The surface that the binder covers on 2',3'-cyclic phosphodiesterase from Sulfurifustis variabilis is built from two helices, the edge of a strand and the loop that leads into it. Enzymes of this family act on cyclic phosphate groups. The two chains at the outset are these.

Target sequence: MVSSRLQAPVVENRYSLWLMPPAPVRGRFADLIAHLSERLGTPRFEPHLTLSGGVFASPADPLARVADLAARHPPVPVRLTHAEYTDAYFRCLYVRAALTPTLHALQCAAAEALGQQPDRDFMPHLSLVYGRLGPERKEHILDAIGRRFDLDFLADRLALYAPEGEPAAWRPVAEFVLSGSP

Starting binder sequence: PSPEERAAFEREAERLGFRVFVFPGQVRLGLKDPDPTAERRRELREARARLKRRFPGVPLPDKPIDL

Predicted structure:
Amino acid sequence: MVSSRLQAPVVENRYSLWLMPPAPVRGRFADLIAHLSERLGTPRFEPHLTLSGGVFASPADPLARVADLAARHPPVPVRLTHAEYTDAYFRCLYVRAALTPTLHALQCAAAEALGQQPDRDFMPHLSLVYGRLGPERKEHILDAIGRRFDLDFLADRLALYAPEGEPAAWRPVAEFVLSGSP
Amino acid sequence: PSPEERAAFEREAERLGFRVFVFPGQVRLGLKDPDPTAERRRELREARARLKRRFPGVPLPDKPIDL
Repeated sequence: MVSSRLQAPVVENRYSLWLMPPAPVRGRFADLIAHLSERLGTPRFEPHLTLSGGVFASPADPLARVADLAARHPPVPVRLTHAEYTDAYFRCLYVRAALTPTLHALQCAAAEALGQQPDRDFMPHLSLVYGRLGPERKEHILDAIGRRFDLDFLADRLALYAPEGEPAAWRPVAEFVLSGSP
Repeated sequence: PSPEERAAFEREAERLGFRVFVFPGQVRLGLKDPDPTAERRRELREARARLKRRFPGVPLPDKPIDL
């Protein structure tokens, strides 16, 4: 009965599953995120769209489950539409993605693969800034960047992260190529 | 745009207080100073509009989103 005495560490078996933009788009967003981070004093992070509701306690063998998920799905079209912001730390400043049937289906399949309920309020987006900023600063940033993105790409991989510590310290557990047949 | 037009755009944008980010088919501007005064903000908006007019071959997106 030794295993039952372990206090559930905050990060033990806790993951976040991400849909990744492809090169070169991934690098371009990484540069923009890094620029904003440097100028604002906010944490850096890898560009992504979160598929499975933030951080979750995973069932056994999450790597095998995500590998199987990735093998069953083709690369997914993503259409970025426009920038928004809120006062929530992890939705500080971001670009929305259109909720298409294909992206919604992937989100549902991801939740099922990981033993989670699909987020009923799924709002796909690519964050540019994490933190707490006043709305006037976000408006200044968007005046220059532009609010309309209208950028399409074919997302070709998933990434499983273990979110330890501050966002800048988050490290990938694994990345998986979306290799399913259309 | 030509390499010469792109380089001229980038030099002018940098001089005006922007950093240039190139995406597929789009150019985005970041602020060097993310906390400008109200007067400086107006100047930056005007500078961005001038960049768009002066370099029409550079795909700088429109500022507002029409809803």

On the target, the first helix offers V25, R28, F29, D31, L32, H35, R39 and L40, and the second runs from E136 to I145. G146 to F149 form the loop, followed by D150 and L151 in the strand. The surface is therefore mixed: apolar patches around F29, L32 and A144, an acidic spot at D143, and basic residues at R28, R137, R147 and R148.

The binder is a 67-residue minibinder. Its first strand (F18 to F23) lies against the target's first helix and A144, its second strand (Q26 to L31) follows the end of the second helix and the loop, and its second helix brings R41, R45 and R48 towards D143. Everything here is computed, not measured: a structure prediction model supplies the poses, and its confidence in each variant's interface is what ranks the candidates.

The first candidate carries R28→Y in the binder's second strand. The side chain of binder R28 hydrogen-bonds to the backbone of target I145, R148 and F149 and rests against I145 and F149. The substitution is predicted to be very harmful, and the running best remains the starting design. No reliable placement emerges for Y28, so its contacts cannot be read. Tyrosine probably cannot replace the several hydrogen bonds that arginine makes here.

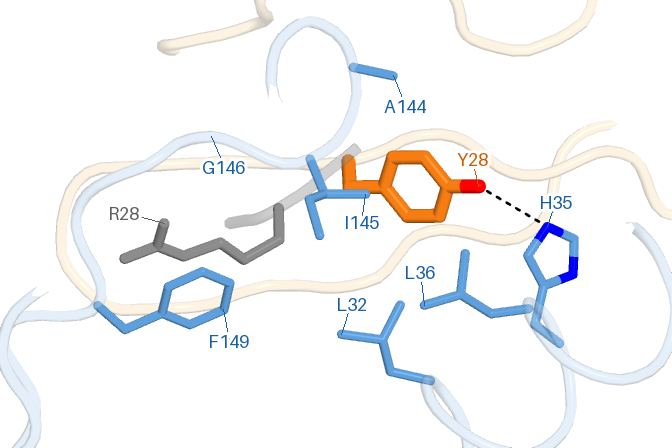
R28→Y on the binder, near target residues I145, G146 and F149, with the old side chain in gray, the new one in orange and the target in blue. Throughout, dashed lines are the polar contacts of just the one model drawn; the text counts only contacts that most of the models share.

Next comes R19→Q in the binder's first strand, where R19 lies against target H35. This candidate underperforms the running best in silico, which stays unchanged. Q19 still leans on H35 and even gains a hydrogen bond to it. Elsewhere, binder R41 picks up a salt bridge with target E136, while binder L29 loses its contact with A144. These changes do not clearly explain the result.

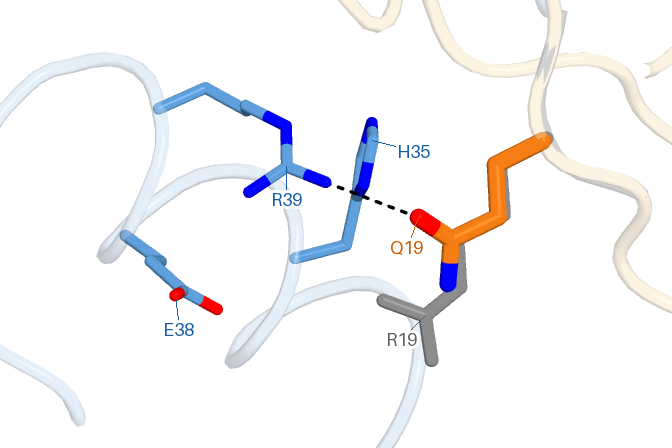
R19→Q on the binder, beside target residues H35, E38 and R39.

The substitution V22→Y falls in the same strand. V22 contributes a hydrogen bond from its backbone to target R28, and its side chain makes no listed contact. The modelled interaction gets stronger, and the Y22 design becomes the running best. Y22 is seen only grazing target R28, and the backbone hydrogen bond is no longer listed, so the contacts leave the gain unexplained.

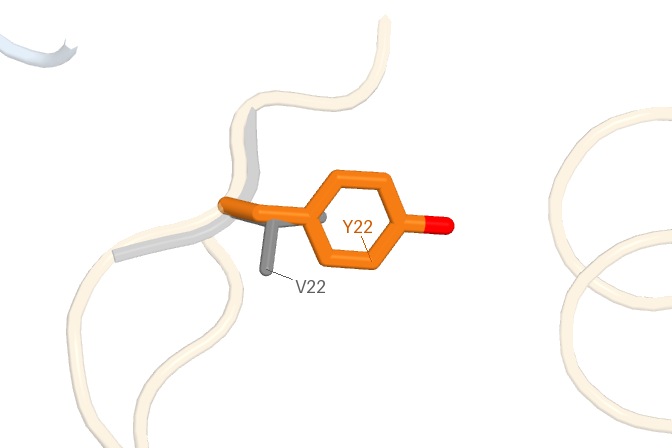
V22→Y on the binder, with no target residue close enough to be drawn.

F18→N changes an aromatic residue at the start of the first strand, one that sits against target A144. The candidate is expected to reduce affinity severely, and the Y22 design is kept. N18 has no dependable pose. A small polar side chain is likely a poor substitute for a large apolar one against alanine.

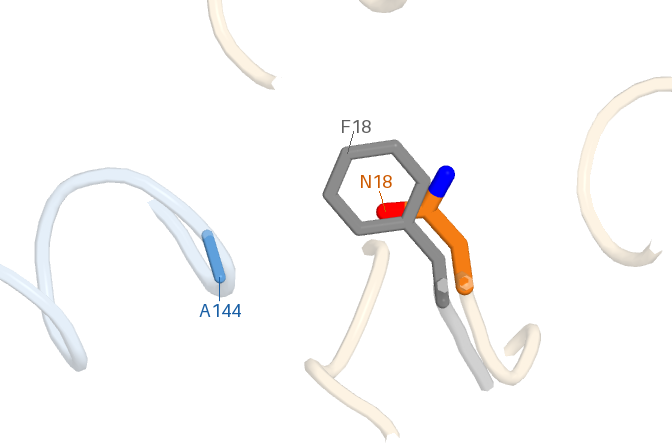
F18→N on the binder, facing target residue A144.

Position 22 is revisited with Y22→F, which removes the hydroxyl but keeps the ring. Y22 has only its slight contact with target R28 to lose. The substitution is predicted to be harmless, with no real change in rank, and it is not carried forward. The backbone hydrogen bond from position 22 to target R28 is listed again. The hydroxyl, it seems, contributes little.

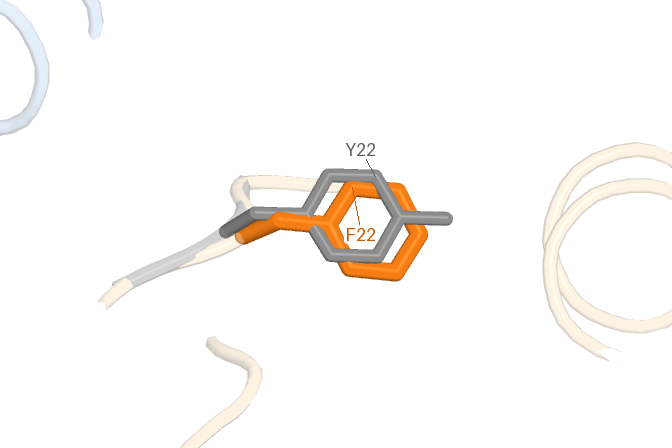
Y22→F on the binder, with no target residue close enough to be drawn.

P24→F alters the loop between the binder's two strands, where P24 touches target V25 and L151. In silico, the candidate falls far behind the running best, which still carries P24. The model gives F24 no trustworthy position. Phenylalanine is much bulkier than proline, and the likely problem is a lack of room for it.

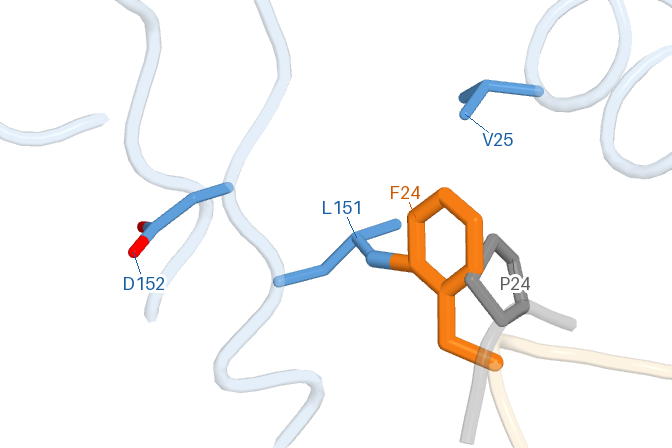
P24→F on the binder, near target residues V25, L151 and D152.

With F23→Y, a single hydroxyl is added at the end of the first strand. F23 nestles against target R28, F29 and L32. The substitution is predicted to weaken binding drastically, so F23 stays. The binder is now placed differently on the target: Y23 meets Y89 and F90 and hydrogen-bonds to the backbone of G165, all outside the original site. Adding a polar group to a largely apolar contact may be what disfavors the original placement.

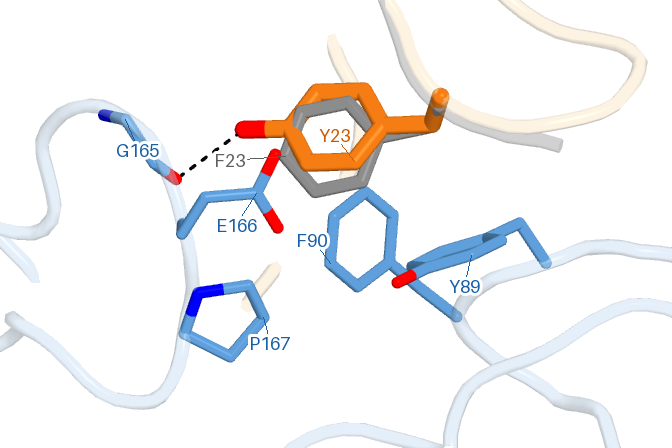
F23→Y on the binder, with the old binder laid onto the new pose, near target residues Y89, F90 and G165.

F21→M exchanges another aromatic residue of that strand, one that contacts target D31, L32 and H35. The modelled interaction becomes much weaker, and the running best is unchanged. M21 cannot be placed with confidence. Methionine is apolar too, so the loss probably reflects the missing aromatic ring.

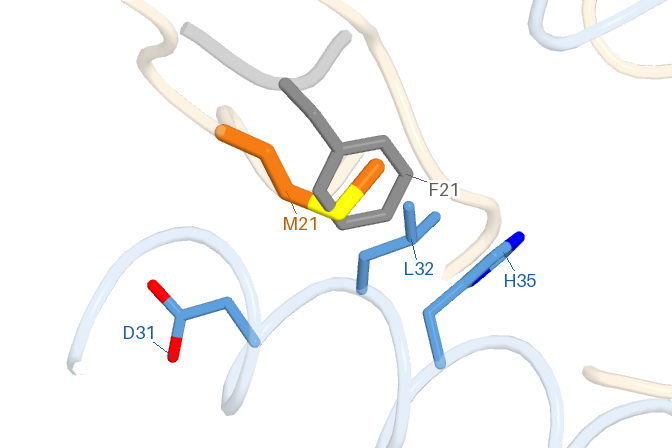
F21→M on the binder, near target residues D31, L32 and H35.

In the binder's second helix, R48→Y replaces a side chain that hydrogen-bonds to the backbone of target D143 and A144 and also lies against A144. The candidate is predicted to be far worse than the running best, and R48 is retained. Y48 has no reliable pose from which to read contacts. Tyrosine offers less hydrogen bonding than arginine, which is a plausible cause.

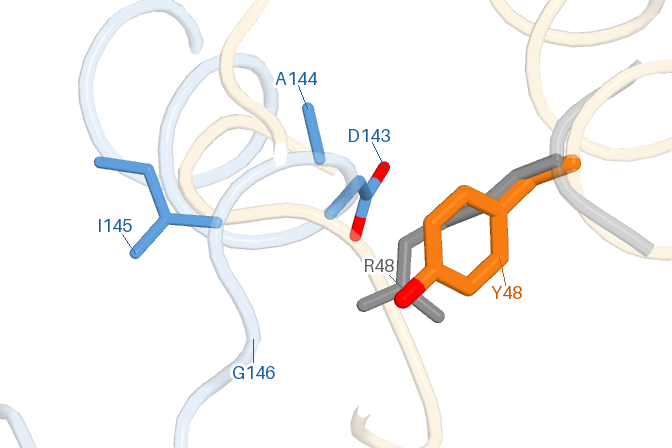
R48→Y on the binder, with the variant laid onto the earlier design's pose, near target residues D143, A144 and I145.

L29→E places an acid in the second strand. L29 touches target A144 with its side chain and shares a backbone-to-backbone hydrogen bond with I145. This substitution is expected to reduce affinity by a wide margin and is dropped. The model does not settle on a position for E29. A charged group is probably unwelcome where leucine met alanine.

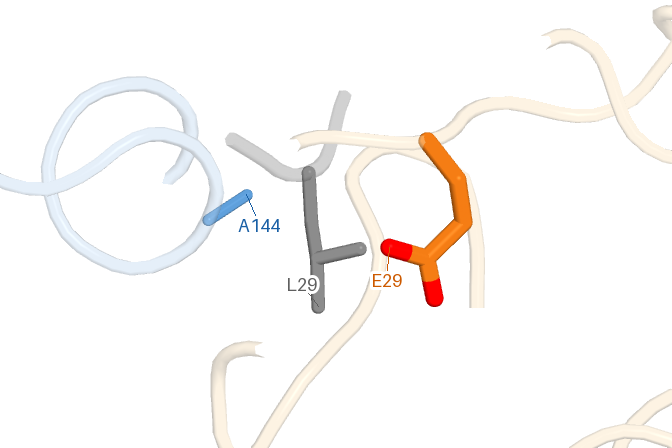
L29→E on the binder, facing target residue A144.

R45→N returns to the second helix. R45 forms a salt bridge with target D143 and lies against it. The candidate outperforms the running best in silico and replaces it, so N45 now joins Y22. N45 keeps hold of D143 through a hydrogen bond, and binder K63, in the loop near the end of the chain, now reaches D143 as well. The smaller asparagine may simply leave K63 more room.

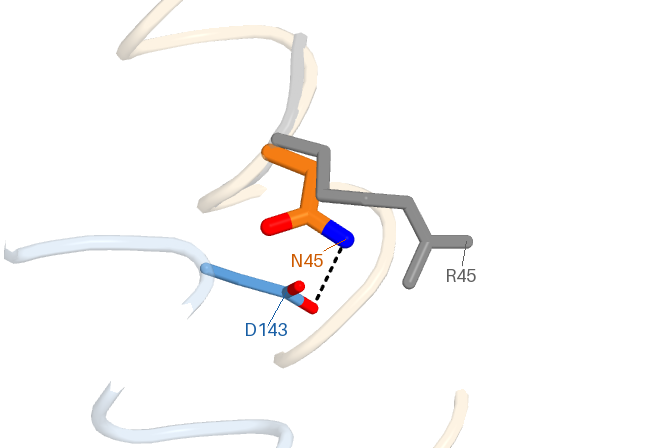
R45→N on the binder, beside target residue D143.

F21→A tests position 21 in this new background. F21 still contacts target D31, L32 and H35. The substitution is predicted to be very harmful, and F21 remains in the running best. A21 has no dependable placement. Alanine is probably too small to fill the space that phenylalanine occupies.

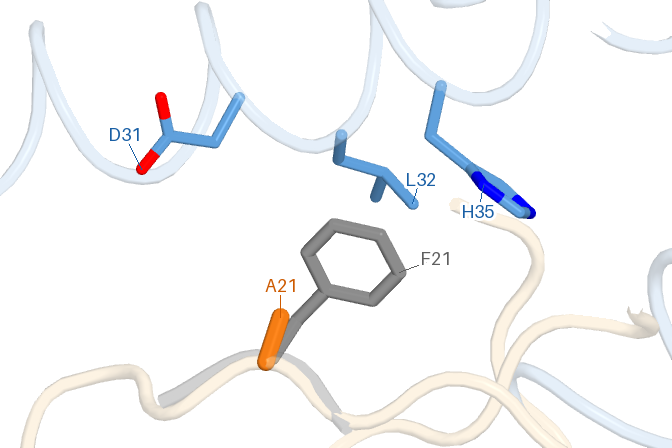
F21→A on the binder, with the variant laid onto the earlier design's pose, near target residues D31, L32 and H35.

R48→Y is tried again, now with N45 beside it. R48 makes the same contacts as before, with the backbone of target D143 and A144 and with the A144 side chain. Again the candidate ranks far below the running best, which is kept. This time the binder shifts, and Y48 has no steady contact with the target. Binder F18 leaves A144 and P24 leaves V25, while R19 trades its packing against H35 for a hydrogen bond to it and a salt bridge with E38. Binder R6 also comes close to target R28, a pairing of like charges. Losing the anchor that R48 provides may let the binder slip.

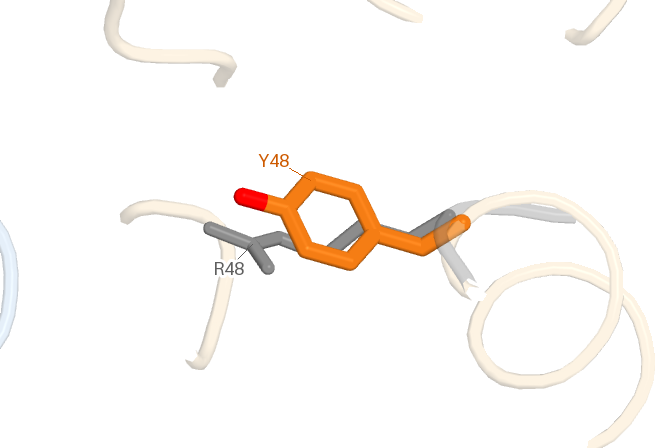
R48→Y on the binder in the N45 background, with the old binder laid onto the new pose and no target residue close enough to be drawn.

R19→Q also gets a second test in the N45 background, with R19 still resting against target H35. It is predicted to weaken binding, as it did before, and R19 is retained. Q19 again hydrogen-bonds to H35 while lying against it, and binder R28 gains a hydrogen bond to the backbone of G146. On contacts alone the candidate looks no poorer, so the reason stays open.

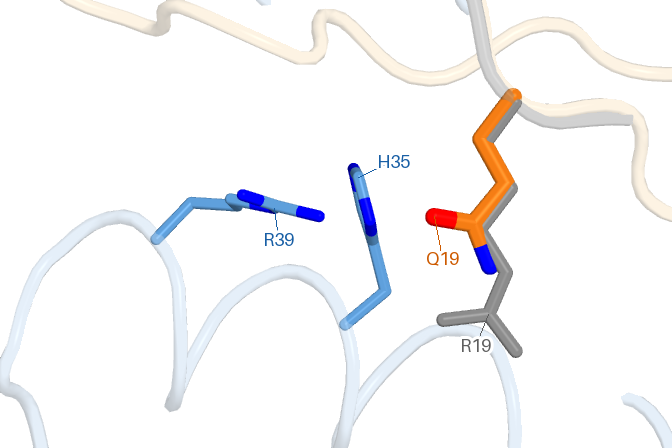
R19→Q on the binder in the N45 background, beside target residues H35 and R39.

K63→N turns to the loop residue that came into play with N45. K63 lies against target D143 and forms a salt bridge with it. The substitution is expected to enhance affinity, and the running best now carries Y22, N45 and N63. N63 hydrogen-bonds to the backbone of L142, D143 and R147 and to the side chain of R147, and it touches D143 and G146. Asparagine can both donate and accept hydrogen bonds, which likely suits this mixture of partners better than a single positive charge.

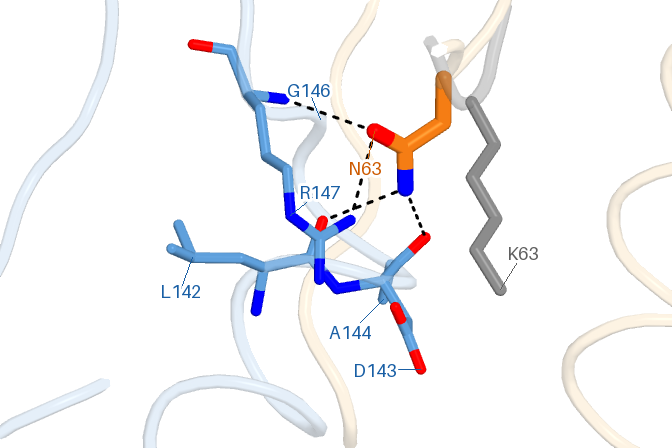
K63→N on the binder, near target residues L142, D143, G146 and R147.

Y22→V restores the starting residue at position 22. In the running best, Y22 makes a backbone hydrogen bond to target R28. The result is neutral: the two designs rank about level, and Y22 is kept. V22 makes the same backbone hydrogen bond, though binder P24 loses its contact with L151 and D35 its packing against R137. With the backbone doing the work at this position, the side chain probably matters little in this background.

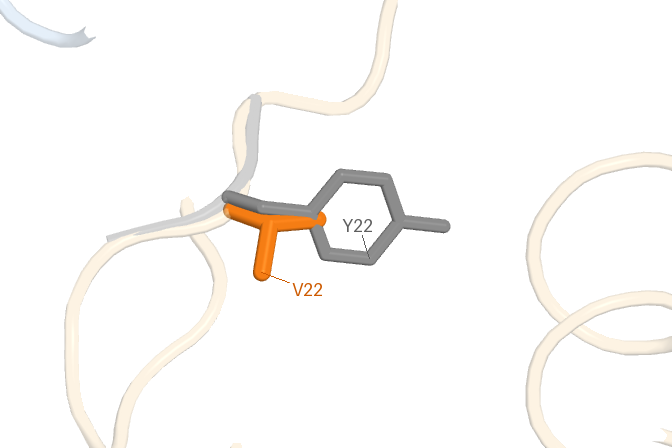
Y22→V on the binder, with no target residue close enough to be drawn.

N63→D keeps nearly the same size at position 63 but adds a negative charge. N63 holds the backbone of target L142, D143 and R147, as well as the R147 side chain. The candidate underperforms the running best in silico, and N63 stays. D63 forms a salt bridge with R147, but the hydrogen bonds to the backbone are gone. Binder L29 and P34 gain contacts with A144 and I141, which do not make up the difference. An acid close to target D143 is probably repelled by it.

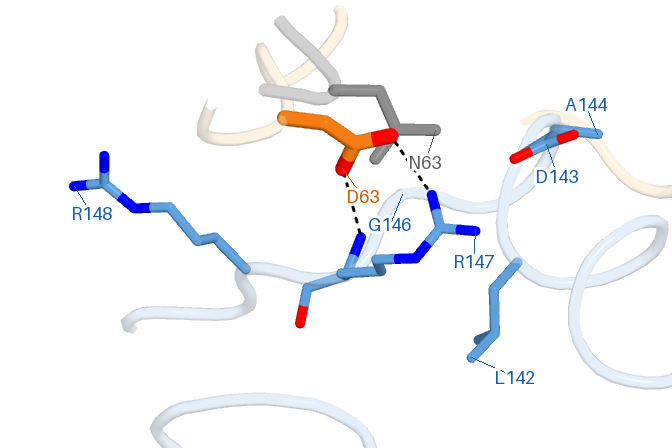
N63→D on the binder, near target residues L142, D143, G146 and R147.

The best design overall is therefore the one with Y22, N45 and N63, and it is predicted to be far better than the starting design, with a confidently modelled interface.

Final binder sequence: PSPEERAAFEREAERLGFRVFYFPGQVRLGLKDPDPTAERRRELNEARARLKRRFPGVPLPDNPIDL

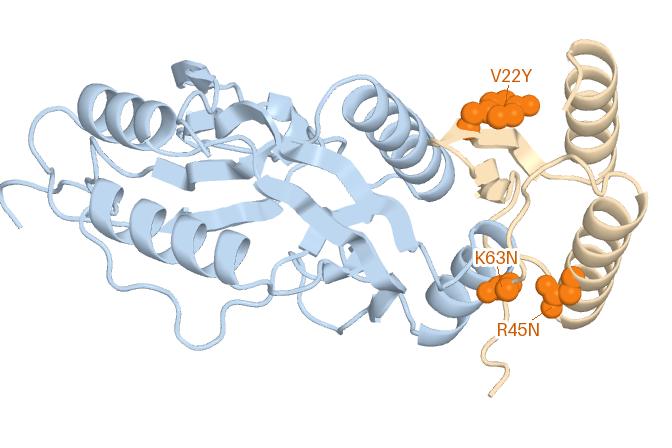
The whole final complex, with the target in pale blue, the binder in pale orange and the side chains that differ from the start as orange spheres.

What the predictions favor for this target is a firm apolar and aromatic strand flanked by well-placed polar side chains. Binder F18, F21 and F23 face A144, the D31–L32–H35 patch and the R28–F29–L32 patch. Every substitution tried at these three positions is predicted to be very harmful, including methionine at 21 and tyrosine at 23, so phenylalanine is the safe choice. L29 should stay apolar rather than acidic, and P24 should not give way to a bulky aromatic.

Two arginines appear to act as anchors by hydrogen-bonding to the target's backbone: R28 at I145, R148 and F149, and R48 at D143 and A144. Tyrosine serves neither position, and at 48 it fails in both backgrounds tested. R19 is also better kept than changed to glutamine, although the contacts do not say why.

Around D143, more positive charge is not automatically better. Asparagine outranks arginine at 45 and lysine at 63, while aspartate at 63 gives up part of the gain. A compact, neutral, hydrogen-bonding side chain is the modelled preference at 63, and probably at 45, where only arginine and asparagine have been compared.

Position 22 is tolerant. Tyrosine helps in the starting design, yet valine and tyrosine rank about level once N45 and N63 are present, so its share in the final design is uncertain. Binder Q26, L31, D35 and R41 also make contacts in the final model, but none of them has been varied, and their importance remains untested.